# Substitutions in a nanobody against a bacterial thioredoxin-like fold protein

The target is a thioredoxin-like fold domain-containing protein from Bacteria.

Target sequence: MHVIEVLGSGCQKCQYVEKIVREVVHEAGLEAEVRHVTDYAEIASRGVLSTPGLVIDGTVVMAGRIPTRDQVAAWLGIG

Starting nanobody, numbered sequentially along the chain: QVQLVETGGGLVQAGGSLRLSCAASGNSVTFDIMGWFRQAPGKQRELVAAILPGDRIVYADSVKGRFTISRDNTKGSVYLQMNSLKPEDTAVYYCAAVRIDDDYPDEEYWGRGTQVTVSS

Here is the predicted structure of the unmutated complex.
């Protein structure tokens, strides 16, 4: 089971990243818990200042960007 | 075009103090977040301190009580006062700044880093 954290204040850009992540997980049939972290102090504690950010299984894979579906799939080991 | 430049690094004895400064180019540039990261050889870059939206300040546990972050909004500058320095504080220190955007990804800016070396 994957643990995926979307980092950001809940604005449209961060909701869009969450949507991409949930769609990739669903289409691949993966078991994953998707969380949205909105508190800037918690976001900063992960070493990220710019949003949106994405943490997959404890590793920051992205910050300050919008990922493609292919990037998300690759980070989840889907290939 | 925004450029961040760090100054104030150097060699200091354990127990000593240093004050890091970071200046941004451009008179009208404001940032929503400003902060400091550090990276020691062979380690991941870690957050040291940041000033977040609403002027909330966060510090890494390892520096609380010893380091103080501040900024001058009129100059677009951020400072890190480092007291009671320890050899484990040895690292390259990076200034970072963020401009938050509602529609586009936040813009993140980094300095080139300044070396801080604390001798025993």

Nothing here was measured in a laboratory: the structures are computed, and each effect was called from a structure prediction model's own score for the interface.

## CDR3 near Lys13 and CDR2 over Tyr40

Trial 1 made the substitution D102E in CDR3, with the starting nanobody as the baseline. Predicted binding was essentially unchanged, and the baseline stayed as it was. Asp102 sat at the margin of the interface, only just within reach of the target's Cys11 and Lys13, and Glu102 sat there in much the same way. The two side chains carry the same negative charge and differ modestly in length, which probably matters little where contact is so light.

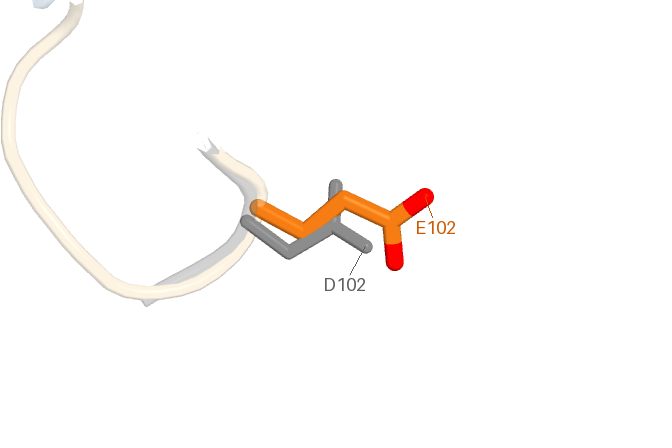
Close-up of D102E, with the old side chain in gray and the new one in orange; target residues would be blue, but none is close enough to be drawn. In every panel, a dashed line is a polar contact in that particular model; the text goes by what most predictions agree on, which may be fewer bonds.

Trial 2 combined L52F in CDR2 with D106G in CDR3. The pair was predicted to weaken binding, so neither substitution was carried forward. In the baseline, Leu52 lay against Tyr40 and Ala41 on a target helix. Asp106 did much more: its side chain formed a salt bridge with the target's Lys13 and hydrogen bonds with Thr51, it also touched Ser50, and its backbone bonded to the backbone of Thr51. The model did not place the variant reliably, so its new contacts cannot be described. Glycine has no side chain with which to replace the salt bridge, a likely part of the loss, but the trial does not separate that from the effect of Phe52.

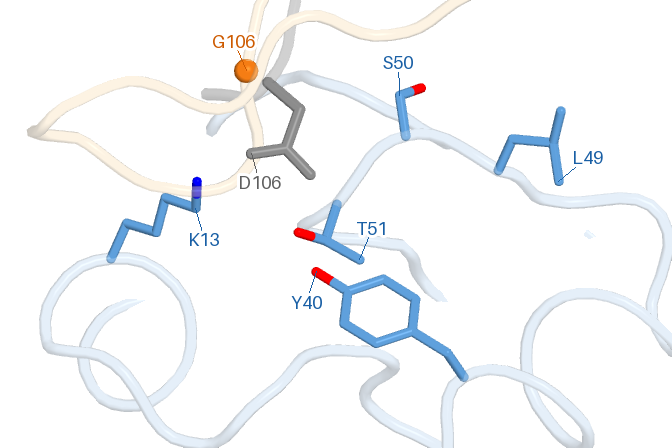
Close-up of D106G, the variant laid onto the earlier design's pose, with target residues Lys13, Tyr40, Leu49, Ser50 and Thr51.

Trial 3 was P53D, in CDR2. The modelled interaction got weaker, and Pro53 was kept. Pro53 rested on the ring of the target's Tyr40. The variant's position was too uncertain to say what Asp53 touched. A charged side chain is probably a poor substitute for proline's nonpolar surface against an aromatic ring.

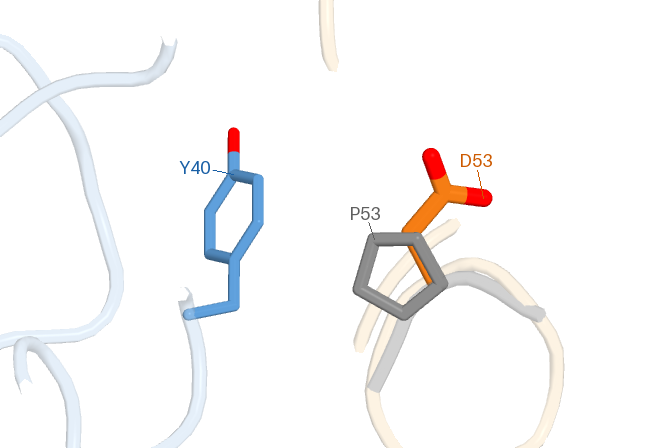
Close-up of P53D, the variant laid onto the earlier design's pose, with target residue Tyr40.

Trial 4 returned to position 102 with D102K, which reversed the charge. No real change in binding was predicted, and Asp102 remained in the baseline. The slight approach to the target's Cys11 and Lys13 was gone, and Lys102 made no lasting contact of its own. With so little contact to lose, even a change of charge apparently had little effect here.

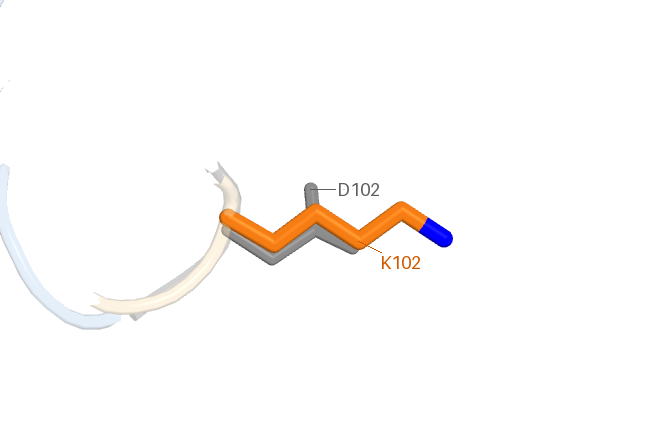
Close-up of D102K, with no target residue close enough to be drawn.

Trial 5 was L52V, in CDR2. This substitution was predicted to strengthen binding, and Val52 became part of the baseline. Val52 touched the same two helix residues of the target as Leu52 had, Tyr40 and Ala41. Nearby, the binder's Val58 gained a contact with the target's Ala44. The smaller nonpolar side chain may have let the two surfaces sit together better, though the contacts at position 52 itself do not show a difference.

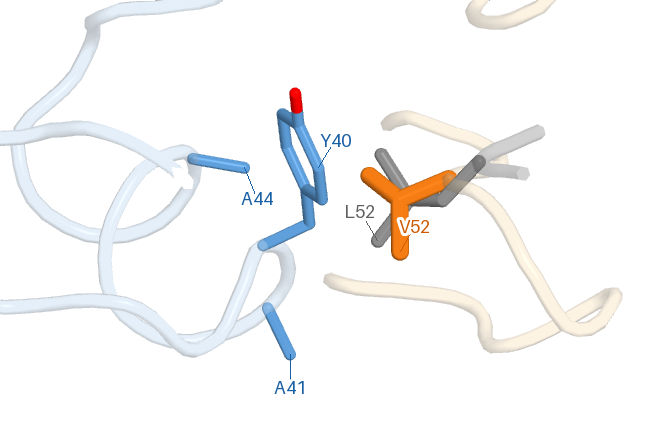
Close-up of L52V, with target residues Tyr40, Ala41 and Ala44.

## CDR3 between Lys13 and Arg65, and Pro53 in CDR2

Trial 6 was D101K, in CDR3. The model put it level with the baseline, which kept Asp101. The residue's link to the target was a hydrogen bond from its own backbone to Lys13, and that bond was still present with Lys101. Since the side chain was not the part making the bond, its change of charge could plausibly be tolerated.

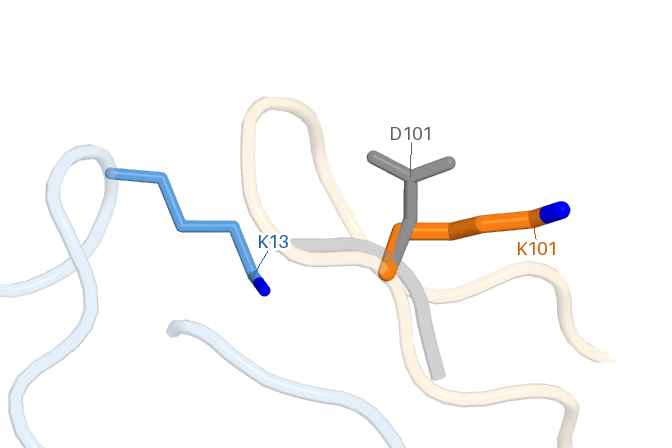
Close-up of D101K, with target residue Lys13.

Trial 7 joined two neighboring CDR3 substitutions, P105Y/D106N. Together they were predicted to weaken binding, and the baseline kept Pro105 and Asp106. Pro105 had been lying against Pro52, Gly64, Arg65 and Ile66, all in target loops. Tyr105 kept Gly64 and Arg65, lost Pro52 and Ile66, and reached Lys13. Asn106 held only a hydrogen bond to Thr51; the salt bridge with Lys13 was gone, as were the contacts with Ser50. The backbone hydrogen bond to Lys13 also moved from the binder's Asp101 to its Asp103. Asparagine has no charge to pair with lysine, which probably contributed, but the shares of the two substitutions remain unknown.

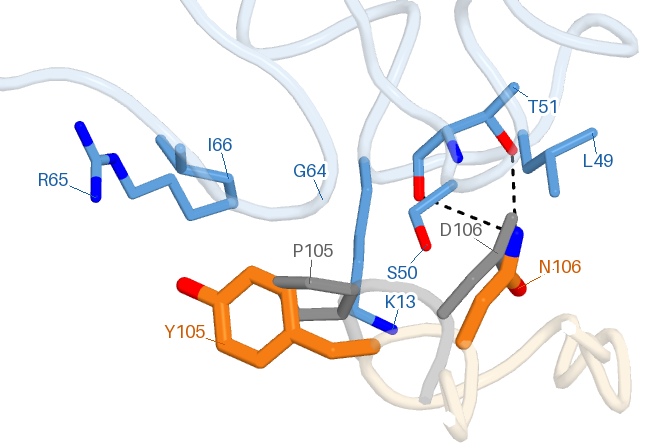
Close-up of P105Y/D106N, with target residues Lys13, Leu49, Ser50, Thr51, Gly64, Arg65 and Ile66.

Trial 8 was P53L, in CDR2. Binding was predicted to be weaker, and Pro53 stayed. Leu53 still lay against the target's Tyr40, so the listed contact did not change. Both side chains are nonpolar, which suggests that nonpolar character alone is not enough here; leucine's larger, more flexible side chain may fit less well.

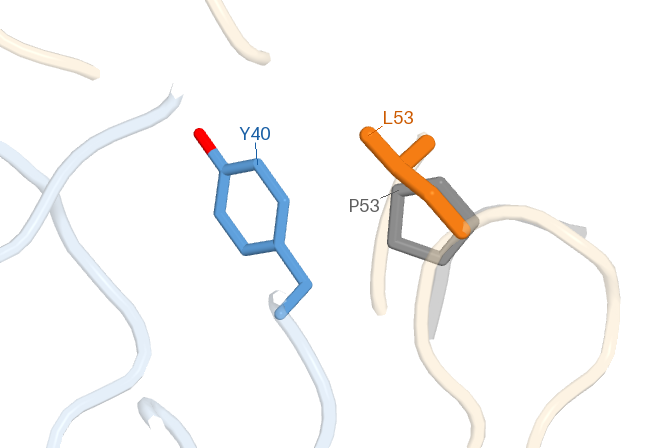
Close-up of P53L, with target residue Tyr40.

Trial 9 was D101I, in CDR3. The modelled interaction weakened, and Asp101 was retained. The backbone hydrogen bond to the target's Lys13 survived, so the contacts do not explain the loss. Aspartate and lysine were about equal at this position, and both are charged; a polar side chain may simply suit the spot better than isoleucine's nonpolar one.

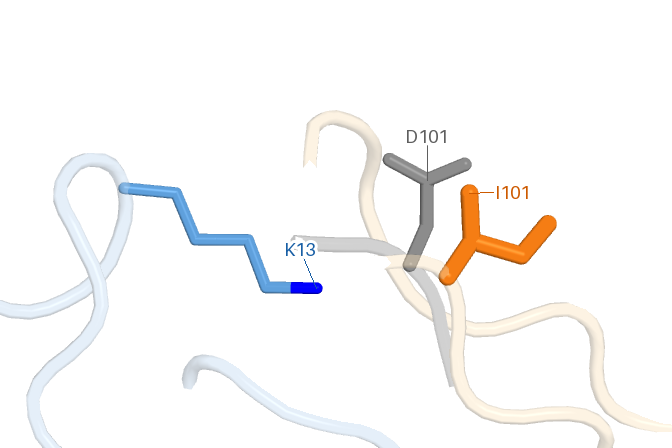
Close-up of D101I, with target residue Lys13.

Trial 10 was P53Y, in CDR2. The predicted loss of binding was large, and Pro53 again stayed in the baseline. Tyr53 was not placed with any certainty, so whether it met the ring of the target's Tyr40 cannot be said. An aromatic partner for Tyr40 might look attractive on paper, but tyrosine is much bulkier than proline, and that bulk is a likely source of trouble.

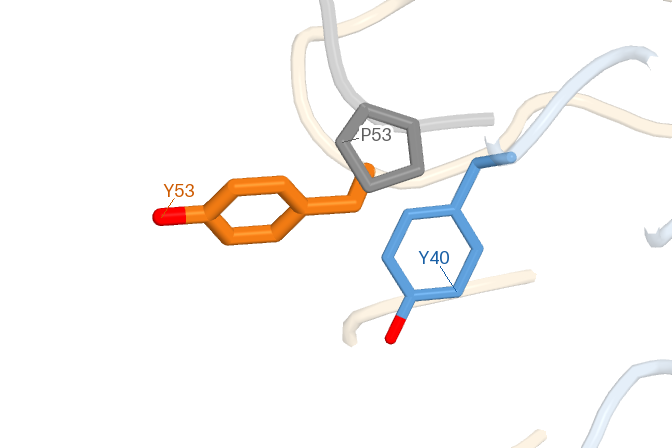
Close-up of P53Y, with target residue Tyr40.

Trial 11 was P105K, in CDR3. It was predicted to weaken binding, and Pro105 was kept. The proline's contacts with the target's Pro52, Arg65 and Ile66 disappeared, leaving Lys105 in faint touch with Lys13 and Gly64. Two losses appeared elsewhere: the binder's Val58 no longer met Ala44, and the backbone-to-backbone hydrogen bond between Asp106 and the target's Thr51 was missing. A positive side chain near the target's Lys13 and Arg65, themselves positive, probably faced some repulsion.

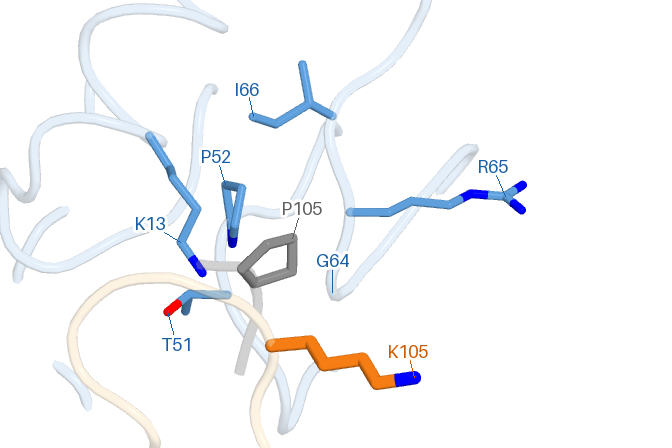
Close-up of P105K, with target residues Lys13, Thr51, Pro52, Gly64, Arg65 and Ile66.

Trial 12 was P53W, in CDR2. The interaction was modelled as far weaker, and the baseline kept Pro53. As with tyrosine, the model gave no dependable placement for Trp53, so there are no new contacts to read. Tryptophan is the largest side chain of all, and its size is again the likeliest problem above Tyr40.

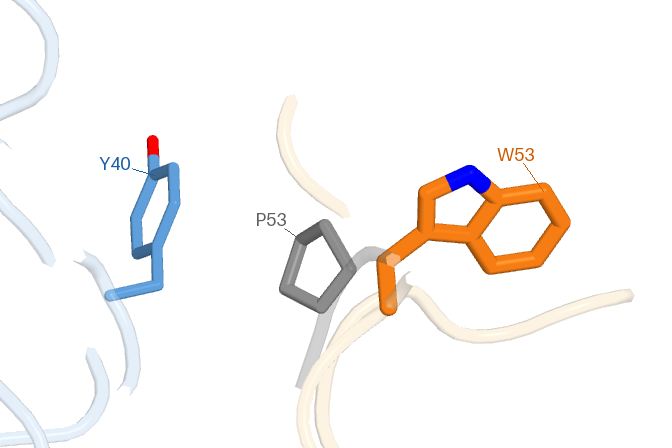
Close-up of P53W, with target residue Tyr40.

## Positions 34, 52 and 100 near the Tyr40 helix

Trial 13 paired M34N in CDR1 with V52L in CDR2. The combination was predicted to weaken binding, and both Met34 and Val52 stayed. Neither Met34 nor Asn34 had a steady contact with the target. Leu52 met Tyr40 and Ala41 as Val52 had, and added Ala44, while the binder's Val58 lost its own contact with Ala44. The result agrees with the earlier preference for valine over leucine at position 52, but how much Asn34 contributed is unresolved.

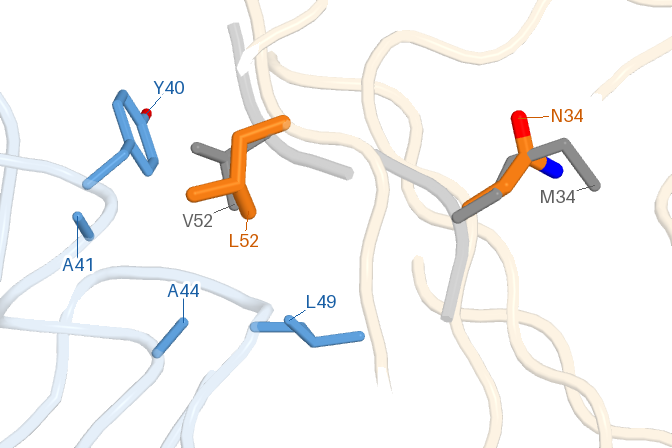
Close-up of V52L/M34N, with target residues Tyr40, Ala41, Ala44 and Leu49.

Trial 14 was I100L, in CDR3. Weaker binding was predicted, and Ile100 was retained. Both versions lay against the target's Tyr40; the one listed loss was elsewhere, where the binder's Pro105 no longer touched Ile66. Isoleucine and leucine match in size and polarity, so the difference probably lies in the shape of the side chain.

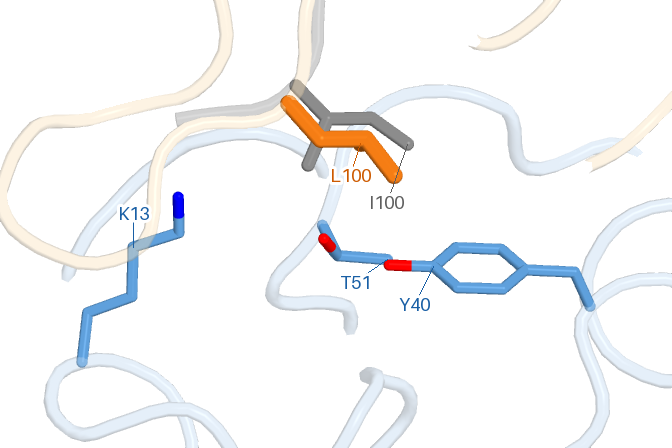
Close-up of I100L, with target residues Lys13, Tyr40 and Thr51.

## The target's Leu49 and Ser50, and the CDR3 residues around them

Trial 15 was E108N, near the end of CDR3. It was predicted to strengthen binding, and Asn108 entered the baseline. Glu108 had both touched the target's Ser50 and formed a hydrogen bond with it; Asn108 kept the touch but not the bond. In exchange, the binder's Leu47 gained contacts with the target's Gly47 and Leu49, and the binder's Ala50 gained one with Leu49. This added nonpolar contact probably outweighed the lost hydrogen bond.

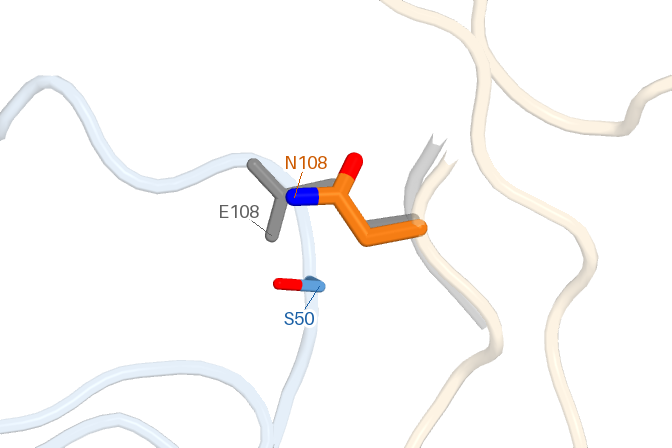
Close-up of E108N, with target residue Ser50.

Trial 16 combined D103Y and N108I, both in CDR3. The modelled interaction became far stronger, and both substitutions were carried forward. Asp103 had only grazed the target's Lys13, whereas Tyr103 lay against Gln12 on the same helix. Ile108 kept the contact with Ser50 that Asn108 had made. Both changes exchanged a polar or charged side chain for one with more nonpolar surface, a plausible source of the gain, but the trial does not show how it divides between them.

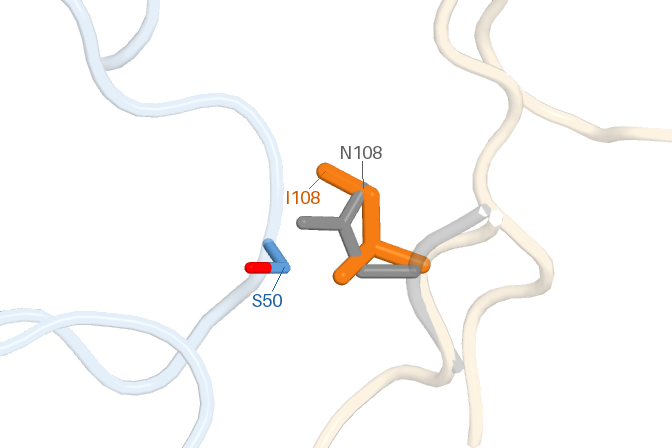
Close-up of N108I, with target residue Ser50.

Trial 17 was I108V. It was predicted to weaken binding severely, and Ile108 stayed. Val108 still touched the target's Ser50, and the backbone of Asp102 even gained a hydrogen bond with the backbone of Gln12. But the binder's Leu47 lost Gly47 and Leu49, and its Ala50 lost Leu49, the same contacts that had appeared with Asn108. Valine is slightly smaller than isoleucine and may fill this part of the interface less completely.

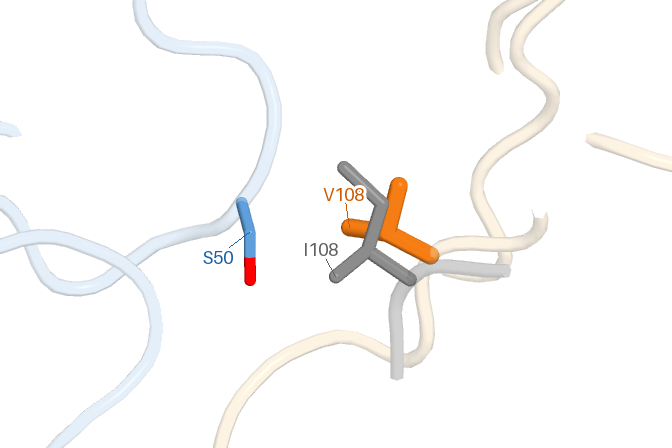
Close-up of I108V, with target residue Ser50.

Trial 18 combined A50V in CDR2 with D106K in CDR3. Predicted binding fell sharply, and the baseline kept Ala50 and Asp106. Ala50 had lain against the target's Leu49; Val50 was only loosely near Ala44 and Leu49. Lys106 lost the salt bridge with Lys13 and every hydrogen bond to Thr51, keeping a faint touch on Ser50. The binder's Ile108 gained Leu49, but its Ile33 lost Leu49 and its Leu47 lost Ala44 and Gly47. Two positive lysines cannot form a salt bridge and tend to repel, which probably hurt, though the part played by Val50 was not isolated.

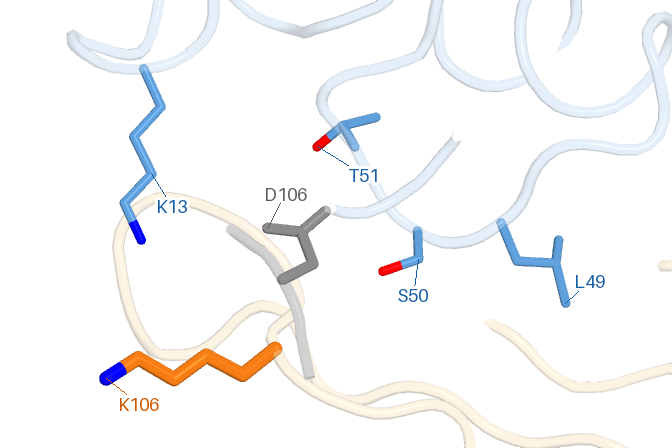
Close-up of D106K, with target residues Lys13, Leu49, Ser50 and Thr51.

Trial 19 was V98L, at the start of CDR3. The model predicted much weaker binding, and Val98 was kept. Val98 had touched both Leu49 and Ser50 of the target; Leu98 kept only Leu49, and the binder's Ile108 lost Ser50 as well. Leucine is slightly larger than valine, and there may be little room for the extra size.

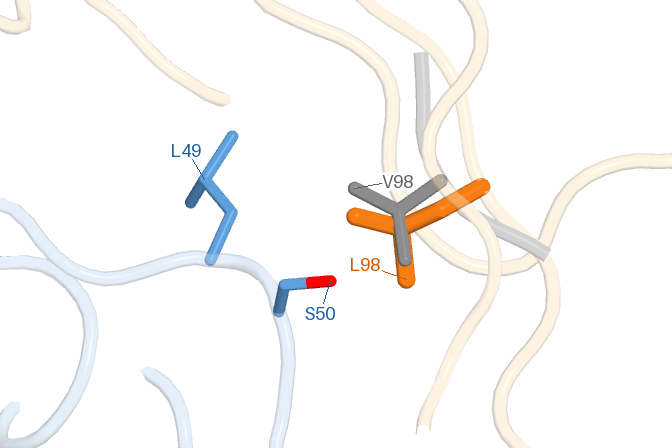
Close-up of V98L, with target residues Leu49 and Ser50.

## The best design

The best design overall was the one reached in trial 16. It differs from the starting nanobody by L52V, D103Y and E108I, and its binding is predicted to be far stronger than the start's. Whether it binds in reality is unknown.

Final sequence: QVQLVETGGGLVQAGGSLRLSCAASGNSVTFDIMGWFRQAPGKQRELVAAIVPGDRIVYADSVKGRFTISRDNTKGSVYLQMNSLKPEDTAVYYCAAVRIDDYYPDEIYWGRGTQVTVSS

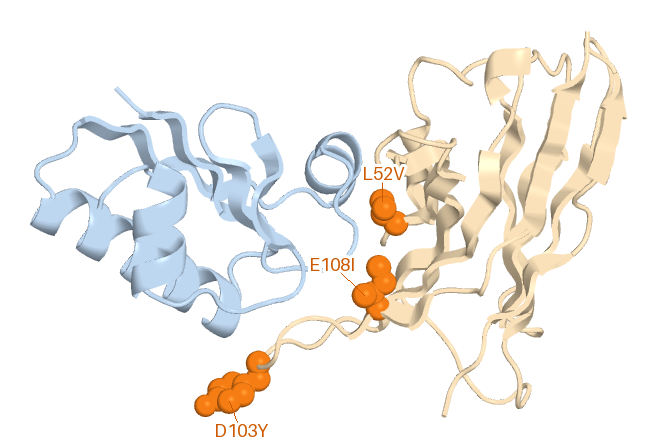
The whole final complex, with the target in pale blue, the binder in pale orange, and the side chains that differ from the start as orange spheres.

## What this target wants from a binder

The predictions favor a compact, nonpolar surface over the target's Tyr40 helix and Leu49 loop, held at one side by a negative charge facing Lys13.

Over the helix, position 53 favors proline: aspartate and leucine were worse, and tyrosine and tryptophan far worse. Position 52 favors valine over leucine; phenylalanine was tried only alongside the loss of Asp106. Position 100 favors isoleucine over leucine.

Around Leu49 and Ser50, shape seems to matter as much as nonpolar character. Position 98 favors valine over leucine, and position 108 favors isoleucine over valine by a wide margin. Alanine at position 50 looks worth keeping, but its one replacement came together with D106K.

Aspartate at position 106 is the main polar anchor, joining Lys13 and Thr51. Glycine, asparagine and lysine there all accompanied weaker predicted binding, though always with a second substitution. Beside it, position 105 favors proline against the loop from Gly64 to Ile66; lysine alone was worse, and tyrosine was worse in a pair.

At the edge, position 102 accepted either charge. Position 101 accepted aspartate or lysine but not isoleucine, while its backbone held Lys13 throughout the trials made there. Tyrosine at position 103, against Gln12, belongs to the best design, but its own share of the gain is untested.

The things to avoid, then, are bulky side chains over Tyr40, added positive charge near Lys13 and Arg65 at positions 105 and 106, and the assumption that similar nonpolar side chains are interchangeable.